# Substitutions in a nanobody modelled against an HPr domain-containing protein

The target is an HPr domain-containing protein from Candidatus Firestonebacteria bacterium.

Target sequence: MLSQEITIVNRLGLHARAAAQLVRMANEYPCDIHLDKDGQVSNAKSVMEVLMLGATAGTSIKVSADGEKEDEALKAIVALFDARFHELE

Starting nanobody, numbered sequentially along the chain: EVQLVESGGGLVQAGGSLRLSCAASGFTVSSLVMYWYRQAPGKEREWVAAIPVSLPNRYADSVKGRFTISRDNSKNTVYLQMNSLKPEDTAVYYCNVLKLRGPYGASNYWGQGTQVTVSS

Predicted structure:
């Protein structure tokens, strides 16, 4: 299992469009992927669970990947956050 | 096409320093997360450092305080400054970039690697 703590940098946070991108990317990988916000753990492959996390800009979350291709999965998810989910801000 | 070319490896005594370079083409180094990995003989490739676009730089615990990742956008190049080198740092060092392909995928690109050998 690999994990990384990140701070959400896109202005709107994990709103519907960002959550959809995250879930679609996560579903490309066979491993388990989770987001942890202050002990609230969400399955990154479920759009409803990601939206219910309520994560906004400036929030710190821990992304984890466990299983086959976990390094690739973690890197891809972090890359989406780092790219601000392709939003201008 | 994406290409990564590492250089700057060599033989160095313990306690010494080296600066590795990764010259990139086919993309702008400022626009994507760039990574350094290493692989010692008989071991799996391991992550060493990352320089994201928007997020803070990160380092493996084994190199924190000794290694520094940086980039020079004018030369489209990423660096790894390695100080206080130890024999356990002996490895082939690889530059890596992950390029997003929209919401459905990502592609990894690797350089050929550069050998770093730290003698005691």
């Amino acid at each position: 299992m690999l994990s990384q703590e990140i701070t959400i940098v896109n202005r709107l946070g994990l709103h519907a469009r960002a959550a959809a991108q995250l879930v679609r990317m996560a579903n490309e990988y066979p491993c388990d992927i989770h987001l942890d916000k202050d002990g609230q753990v969400s399955n990154a492959k479920s759009v409803m669970e990601v939206l219910m996390l309520g994560a906004t800009a400036g929030t710190s979350i821990k992304v984890s990947a466990d299983g086959e291709k976990e390094d690739e999965a973690l890197k891809a998810i972090v890359a989406l956050f780092d790219a601000r989910f392709h939003e201008l801000e | 096409e994406v290409q990564l070319v590492e250089s700057g490896g060599g033989l160095v005594q313990a306690g010494g320093s080296l600066r590795l370079s990764c010259a990139a083409s086919g993309f702008t180094v400022s626009s994507l997360v760039m990574y350094w990995y290493r692989q010692a003989p008989g071991k799996e490739r391991e992550w060493v450092a990352a320089i994201p676009v928007s997020l803070p730089n990160r380092y493996a615990d084994s190199v924190k305080g000794r290694f520094t990742i940086s980039r020079d956008n004018s030369k489209n190049t990423v660096y790894l400054q390695m100080n206080s080198l130890k024999p356990e740092d002996t490895a082939v060092y690889y530059c890596n970039v992950l390029k997003l392909r929209g919401p459905y995928g990502a592609s990894n690109y690797w350089g050929q690697g550069t050998q770093v050998t730290v003698s005691s």

All structures and binding changes described here are computed predictions, and none has been measured.

## 1. L100→Y

The binding outlook for L100→Y is likely to be strongly negative. In the parent, L100 of the binder's CDR3 rests against target A79, L80 and H86, whereas the mutant cannot be placed reliably. This largely nonpolar patch may have too little room for a ring and its hydroxyl.

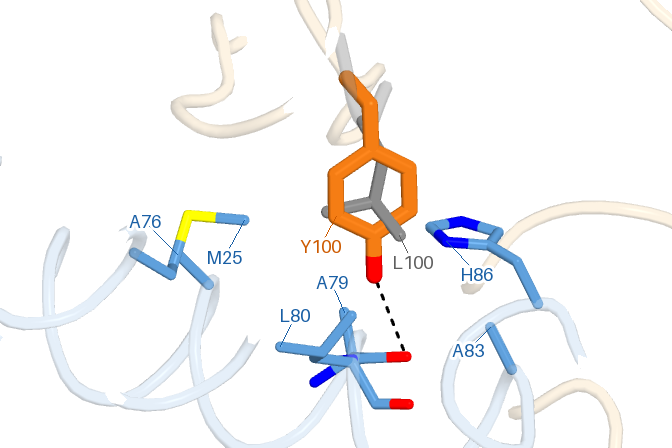
Binder L100→Y near target A79, L80 and H86, with the old side chain in gray, the new one in orange and target residues in blue. The close-ups each come from a single predicted structure, whose polar contacts are dashed; a bond that most other predictions lack is treated as absent in the text.

## 2. L55→I

Incorporating L55→I is predicted to reduce affinity sharply. The parent's CDR2 leucine lies against target I6 and D82, and its backbone hydrogen-bonds to D82. With isoleucine, no dependable complex emerges. The two residues are isomers, so shape is the probable cause: branching next to the backbone may disturb the loop's fit.

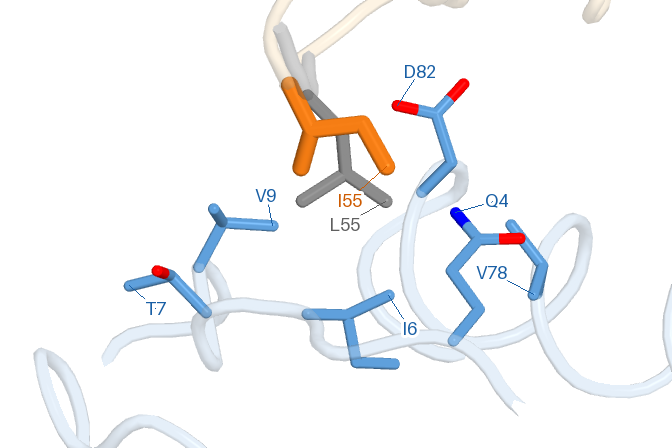
Binder L55→I beside target I6, V9 and D82.

## 3. S54→N/N108→D

With S54→N/N108→D, the parent is expected to be outperformed as a binder. In CDR2, N54 gives up serine's packing against target V9 and D82, but keeps the hydrogen bonds to D82 and adds one to target R84. In CDR3, D108 turns a hydrogen bond with target K75 into a salt bridge, although it lies near the like-charged target E72.

Either new polar interaction could account for the gain, which comes even though framework Y37 stops packing against target K75. This mutant becomes the parent.

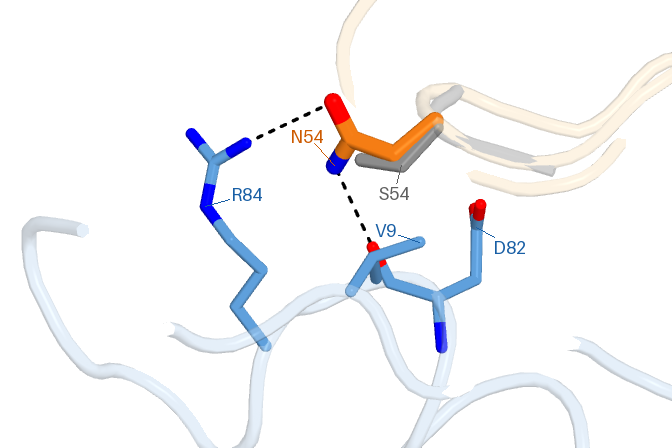
Binder S54→N with target V9, D82 and R84.

## 4. P103→L/Y104→F

For P103→L/Y104→F, the model expects binding to hold. CDR3 position 103 moves from target R24 to H86, while the ring at 104 keeps target R24 and exchanges M25 for Q21. The loop seems to trade comparable contacts, with no evident need for the tyrosine hydroxyl in this pairing. The parent is retained.

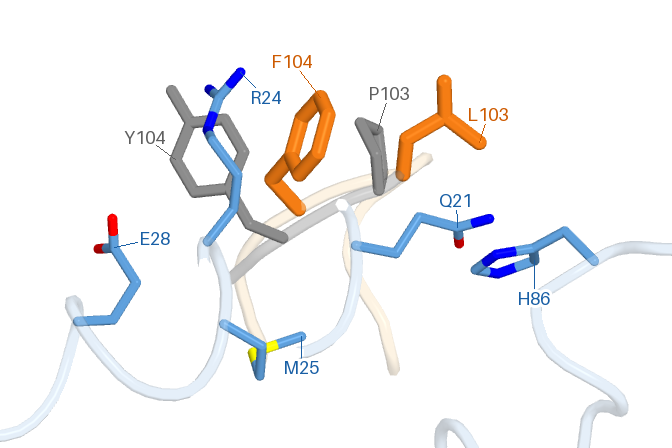
Binder P103→L/Y104→F among target Q21, R24, M25 and H86.

## 5. P103→Y/D108→R

The prediction is that P103→Y/D108→R greatly weakens binding. The nanobody adopts a different pose, in which R108 pairs with target E49 and Y103 only grazes target M1. Gone are the parent's contacts between P103 and target R24 and between D108 and target K75. Placing a positive charge opposite that lysine plausibly disfavors the original pose, though the tyrosine may contribute.

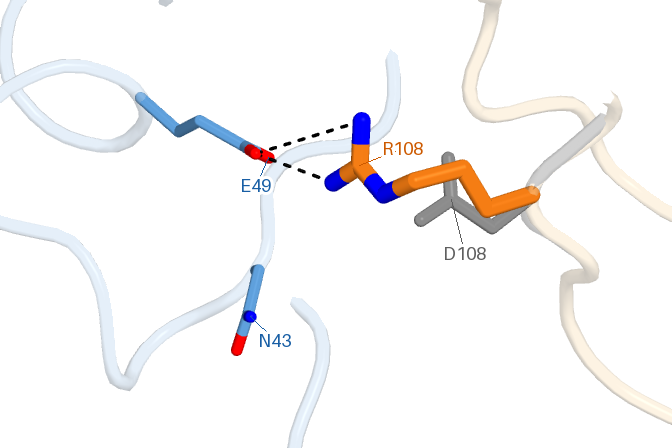
Binder D108→R near target N43 and E49, with the old binder laid onto the new pose.

## 6. Y104→K

For Y104→K, the predicted binding outlook is very poor. The parent's tyrosine covers target R24 and M25, and the lysine mutant finds no convincing pose. A flexible chain may be a poor replacement for the broad face of the ring. Repulsion from target R24 is possible too, but this mutant cannot show that charge is responsible.

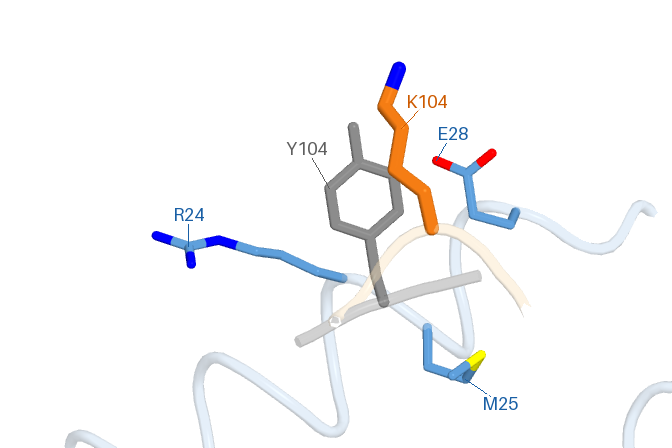
Binder Y104→K next to target R24, M25 and E28.

## 7. N54→Y/R58→L

Incorporating N54→Y/R58→L is expected to lower affinity. Y54 lies against target V9 and R84 and still hydrogen-bonds to R84, but the bond to the backbone of target D82 disappears. Also in CDR2, L58 touches target Q4 without arginine's hydrogen bond.

Binder Y37, P52 and L55 gain packing against target K75, D82 and T7, respectively. This apparently fails to repay the polar losses, whose separate costs are unknown.

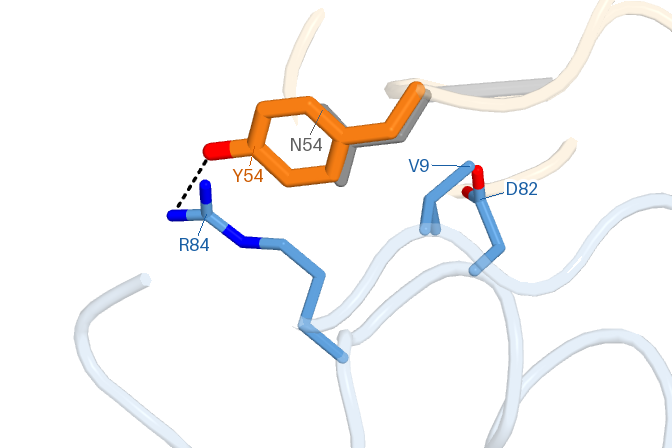
Binder N54→Y alongside target V9, D82 and R84.

## 8. L98→V

If L98→V is adopted, the mutant is predicted to outperform the parent. Leucine at this CDR3 position touches target K75 and A76, while valine touches only K75. Contacts form elsewhere, however: binder Y37 with target K75, binder Y104 with target Q21, and binder A106 with target M25. The smaller side chain probably lets its neighbors settle closer to the target's helices. Valine is carried forward.

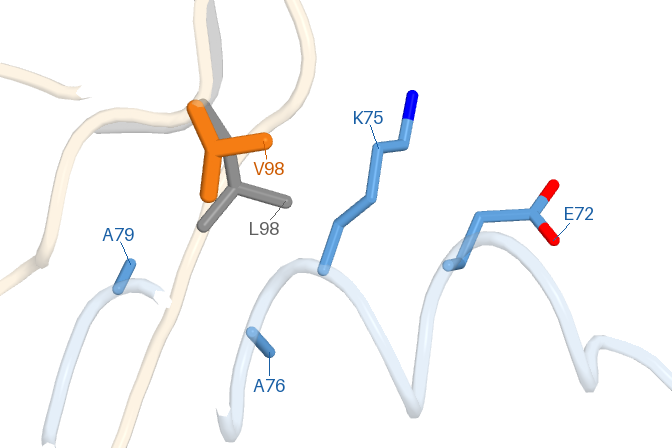
Binder L98→V facing target E72, K75, A76 and A79.

## 9. P103→N/Y104→R

For P103→N/Y104→R, the model expects little change in binding. Where proline only brushes target Q21 and H86, N103 lies against target Q21 and R24 and forms a main-chain hydrogen bond with M25. R104 loses tyrosine's Q21 contact and its hydrogen bond to R24, but meets target E28 and stays against R24 despite their like charges. Binder A106 exchanges packing on target M25 for a backbone hydrogen bond to Y29.

These gains and losses appear to cancel, and the parent stays. A positive charge at 104 is thus tolerated in at least one setting.

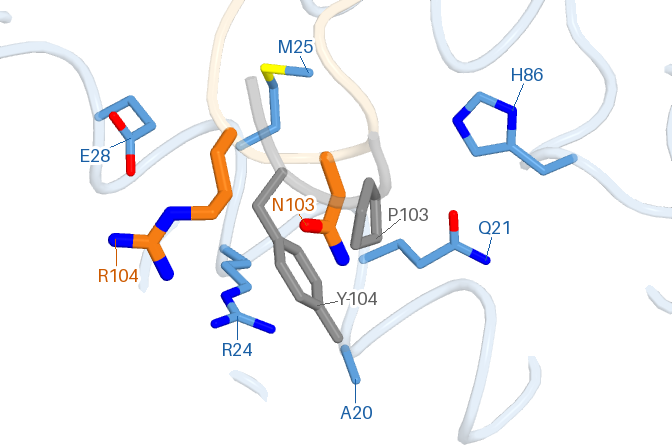
Binder P103→N/Y104→R with target Q21, R24, M25 and E28.

## 10. N57→I/G105→S

The model suggests that N57→I/G105→S strengthens binding. CDR2 position 57 has no persistent target contact before or after, and CDR3 position 105 only skims target M25 in either form. Binder V33, in CDR1, even loses its contact with target A79. The contacts do not explain the gain, and neither substitution can be credited alone. Both pass into the new parent.

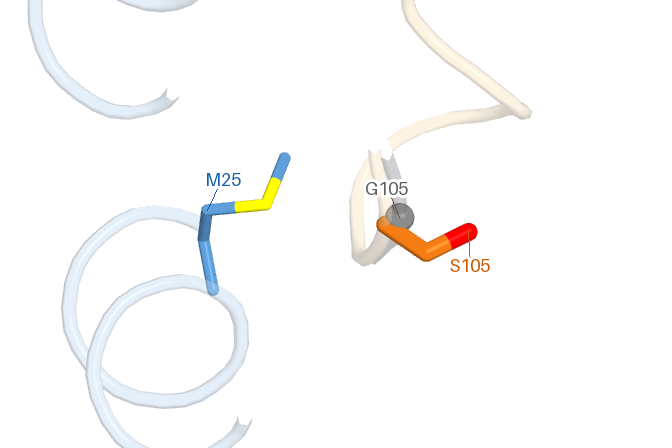
Binder G105→S near target M25.

## 11. S105→T

The binding outlook for S105→T is likely neutral. Threonine rests against target E28, replacing serine's faint contact with target M25. An extra methyl group at this edge of the interface seems to bring little benefit, and serine is kept.

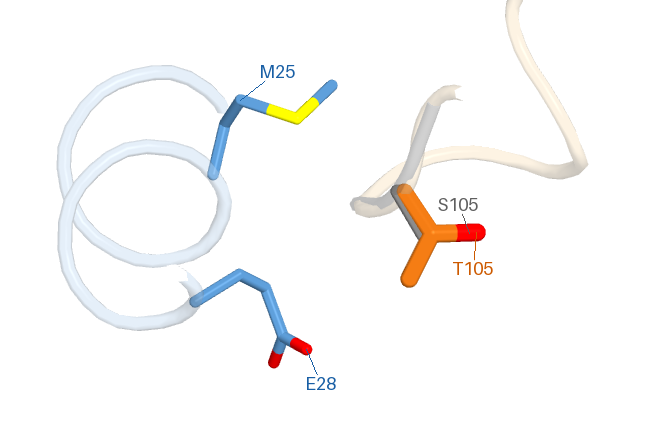
Binder S105→T with target M25 and E28.

## 12. Y35→D/Y104→F

Incorporating Y35→D/Y104→F is predicted to cut affinity severely. In the parent, Y35 of CDR1 lies against target K75, and Y104 against target Q21 and R24. The mutant has no reliable placement.

Because phenylalanine at 104 is tolerated in mutant 4, suspicion falls on D35, though the backgrounds differ. Aspartate could in principle pair with the lysine, but it is short and cannot cover the lysine's hydrocarbon chain as a ring does.

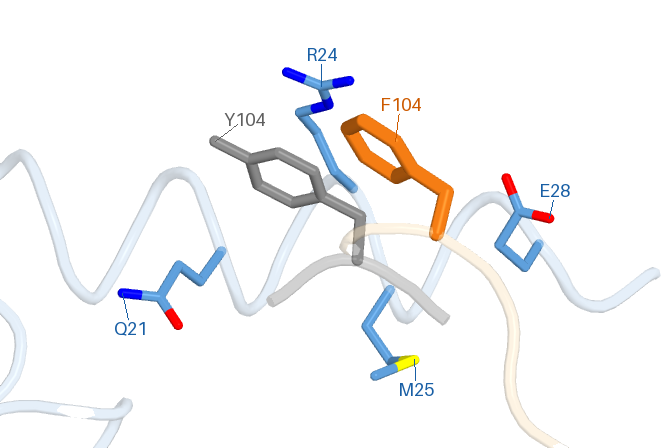
Binder Y104→F near target Q21, R24 and M25, with the mutant laid onto the parent's pose.

## 13. N54→G/Y104→F

Against N54→G/Y104→F, the parent is expected to be by far the better binder. The mutant yields no trustworthy complex. Glycine removes the side chain from a position that hydrogen-bonds to target D82 and R84, and it may also loosen CDR2. That seems a larger disturbance than removing the hydroxyl near target Q21 and R24, but the two are not tested separately.

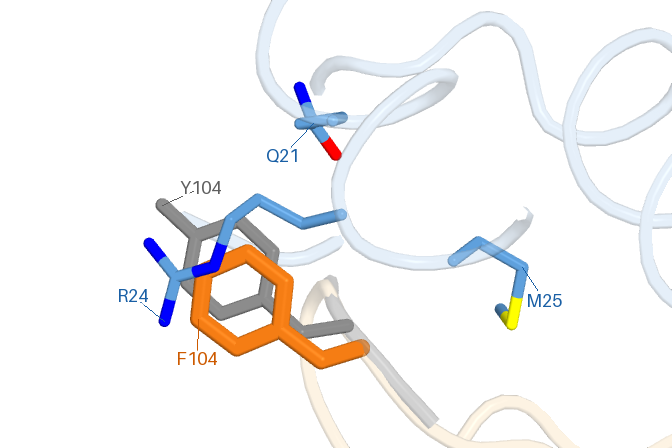
Binder Y104→F beside target Q21, R24 and M25.

## 14. N54→D/Y104→P

For N54→D/Y104→P, the model expects binding to fall steeply. D54 gains a salt bridge with target R84 and touches V9, but loses the hydrogen bond to the backbone of target D82. Unlike asparagine, aspartate has no side-chain hydrogen to donate, and it brings negative charge near D82.

P104 keeps contact with target R24, while both it and binder P103 lose target Q21. Either loop could be responsible, and the new salt bridge does not rescue the pair.

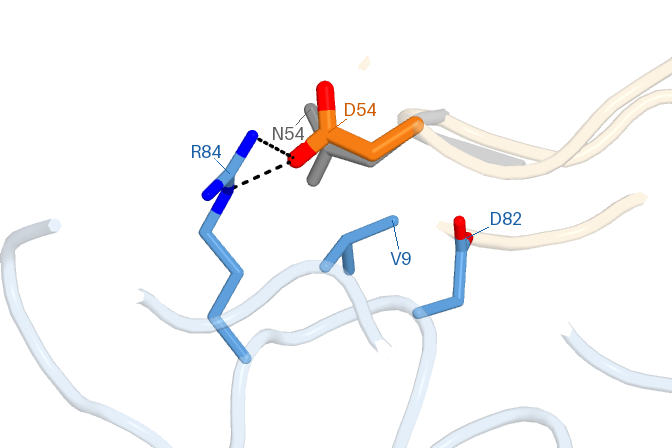
Binder N54→D among target V9, D82 and R84.

## 15. P52→Y

The prediction is that P52→Y leaves binding about unchanged. This CDR2 proline makes only glancing contact with target D82, whereas tyrosine lies against target V78 and D82 and hydrogen-bonds to Q4. Binder V33 loses its own contact with D82, which may offset the additions. The parent keeps proline.

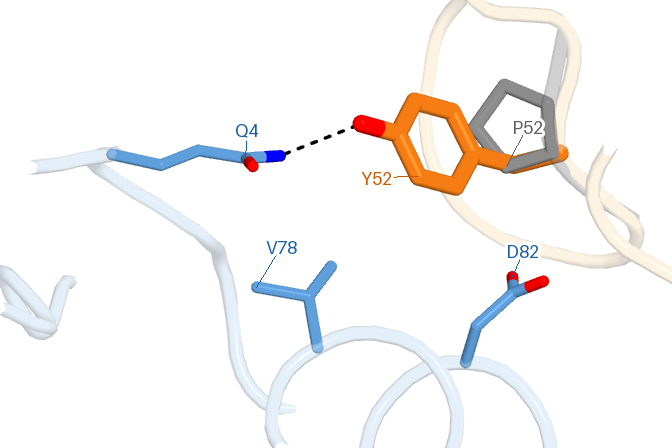
Binder P52→Y with target Q4, V78 and D82.

## 16. Y35→D/A106→F

Y35→D/A106→F has a strongly negative predicted binding outlook. The parent's Y35 meets target K75, and its A106 in CDR3 nestles against target M25 and A76. The mutant cannot be positioned with confidence. Phenylalanine may overfill the alanine's space, but D35 is shared with mutant 12, which fares similarly, so the aspartate might suffice.

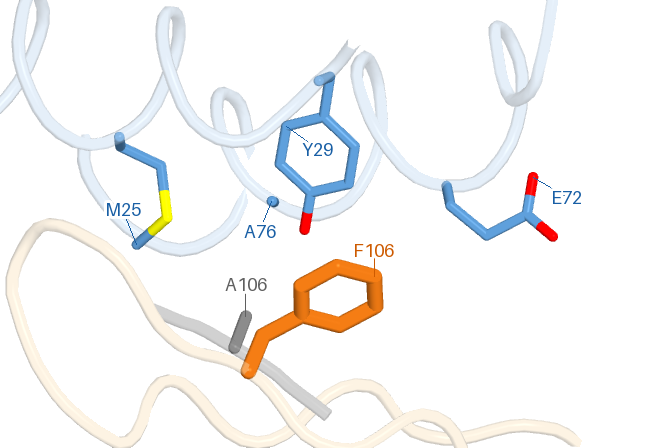
Binder A106→F near target M25, Y29 and A76, with the mutant laid onto the parent's pose.

## 17. V98→F/D108→E

Incorporating V98→F/D108→E is expected to reduce affinity. F98 extends valine's contact with target K75 to E72 and A76, while binder A106 loses target M25. E108 preserves the salt bridge to target K75 and stays near the acidic D71 and E72, though it no longer packs against E72. With the charge pairing intact, the bulky ring is the likelier cause.

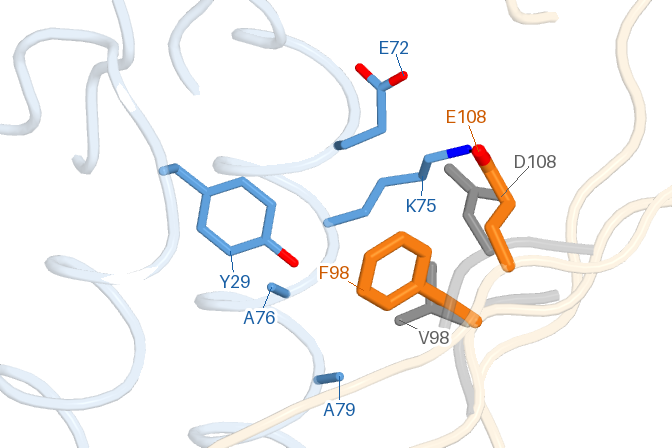
Binder V98→F/D108→E facing target E72, K75 and A76.

## 18. V98→F

If V98→F is made alone, the parent is predicted to remain the better binder. The ring again reaches target E72, K75 and A76, and binder A106 again parts from target M25. Phenylalanine is therefore enough to produce a decline without E108. Valine ranks above both larger residues tried here, which suggests that bulk at 98 holds the rest of CDR3 away from the target.

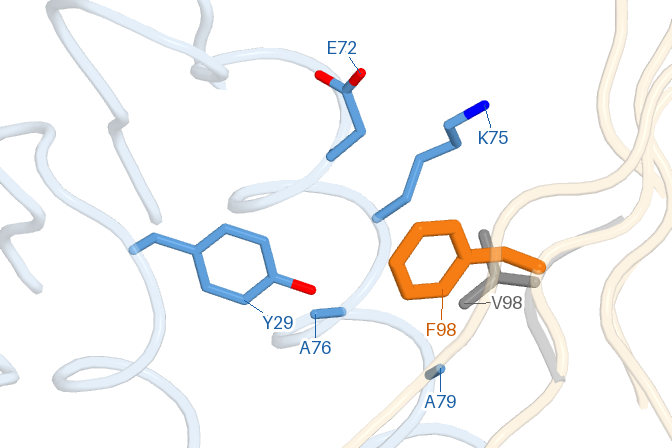
Binder V98→F against target E72, K75 and A76.

## 19. G102→K

For G102→K, the model expects binding to stay level. The CDR3 glycine scarcely reaches target H86, and lysine makes no lasting target contact. Binder P103 loses target Q21 at no evident cost. The new side chain probably faces solvent, and the parent is unchanged.

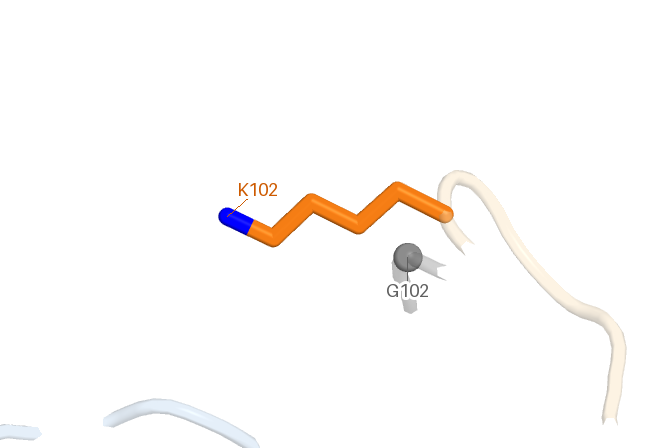
Binder G102→K, with no target residue close enough to be drawn.

## The resulting design

The best design overall is mutant 10, which carries S54→N/N57→I/L98→V/G105→S/N108→D. Its interface is modelled with confidence, and it is predicted to bind far better than the starting nanobody.

Final sequence: EVQLVESGGGLVQAGGSLRLSCAASGFTVSSLVMYWYRQAPGKEREWVAAIPVNLPIRYADSVKGRFTISRDNSKNTVYLQMNSLKPEDTAVYYCNVVKLRGPYSASDYWGQGTQVTVSS

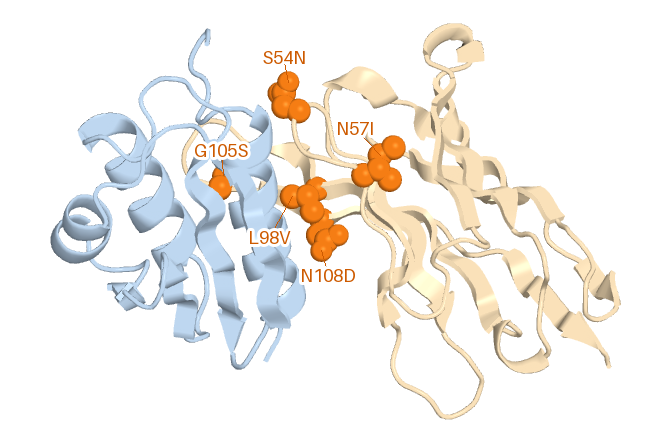
The final complex, with the target in pale blue, the binder in pale orange and side chains that differ from the start as orange spheres.

## What the target asks of a binder

The predictions favor an interface built around target K75 and D82. Binder Y35, Y37, N96, V98 and D108 surround K75, combining tyrosine rings, hydrogen bonds and an acidic partner, and Y37 also bonds to target D71. Position 98 does best with compact valine, apparently leaving A106 free to reach target M25. Mutants carrying aspartate at 35 or arginine at 108 fare poorly, although each has a second substitution.

Target D82 is held by the backbone of binder residues 53 to 55. The favored arrangement has asparagine at 54, bonding to target D82 and R84, and arginine at 58, bonding to target Q4. Glycine, aspartate and tyrosine at 54 appear only in less favorable double mutants. The clearest shape preferences are for leucine over isoleucine at 55, against target I6 and V9, and leucine over tyrosine at 100, against target A79 and L80.

Near target Q21 and R24, the predictions support keeping tyrosine at binder position 104. Phenylalanine and arginine are each tolerated alongside a change at 103, while lysine alone is strongly disfavored. Binder positions 52, 102 and 105 accept the alternatives tried against the best design without benefit. Across the interface, the predictions favor preserving the hydrogen bonds and close fit over adding bulk for more contact.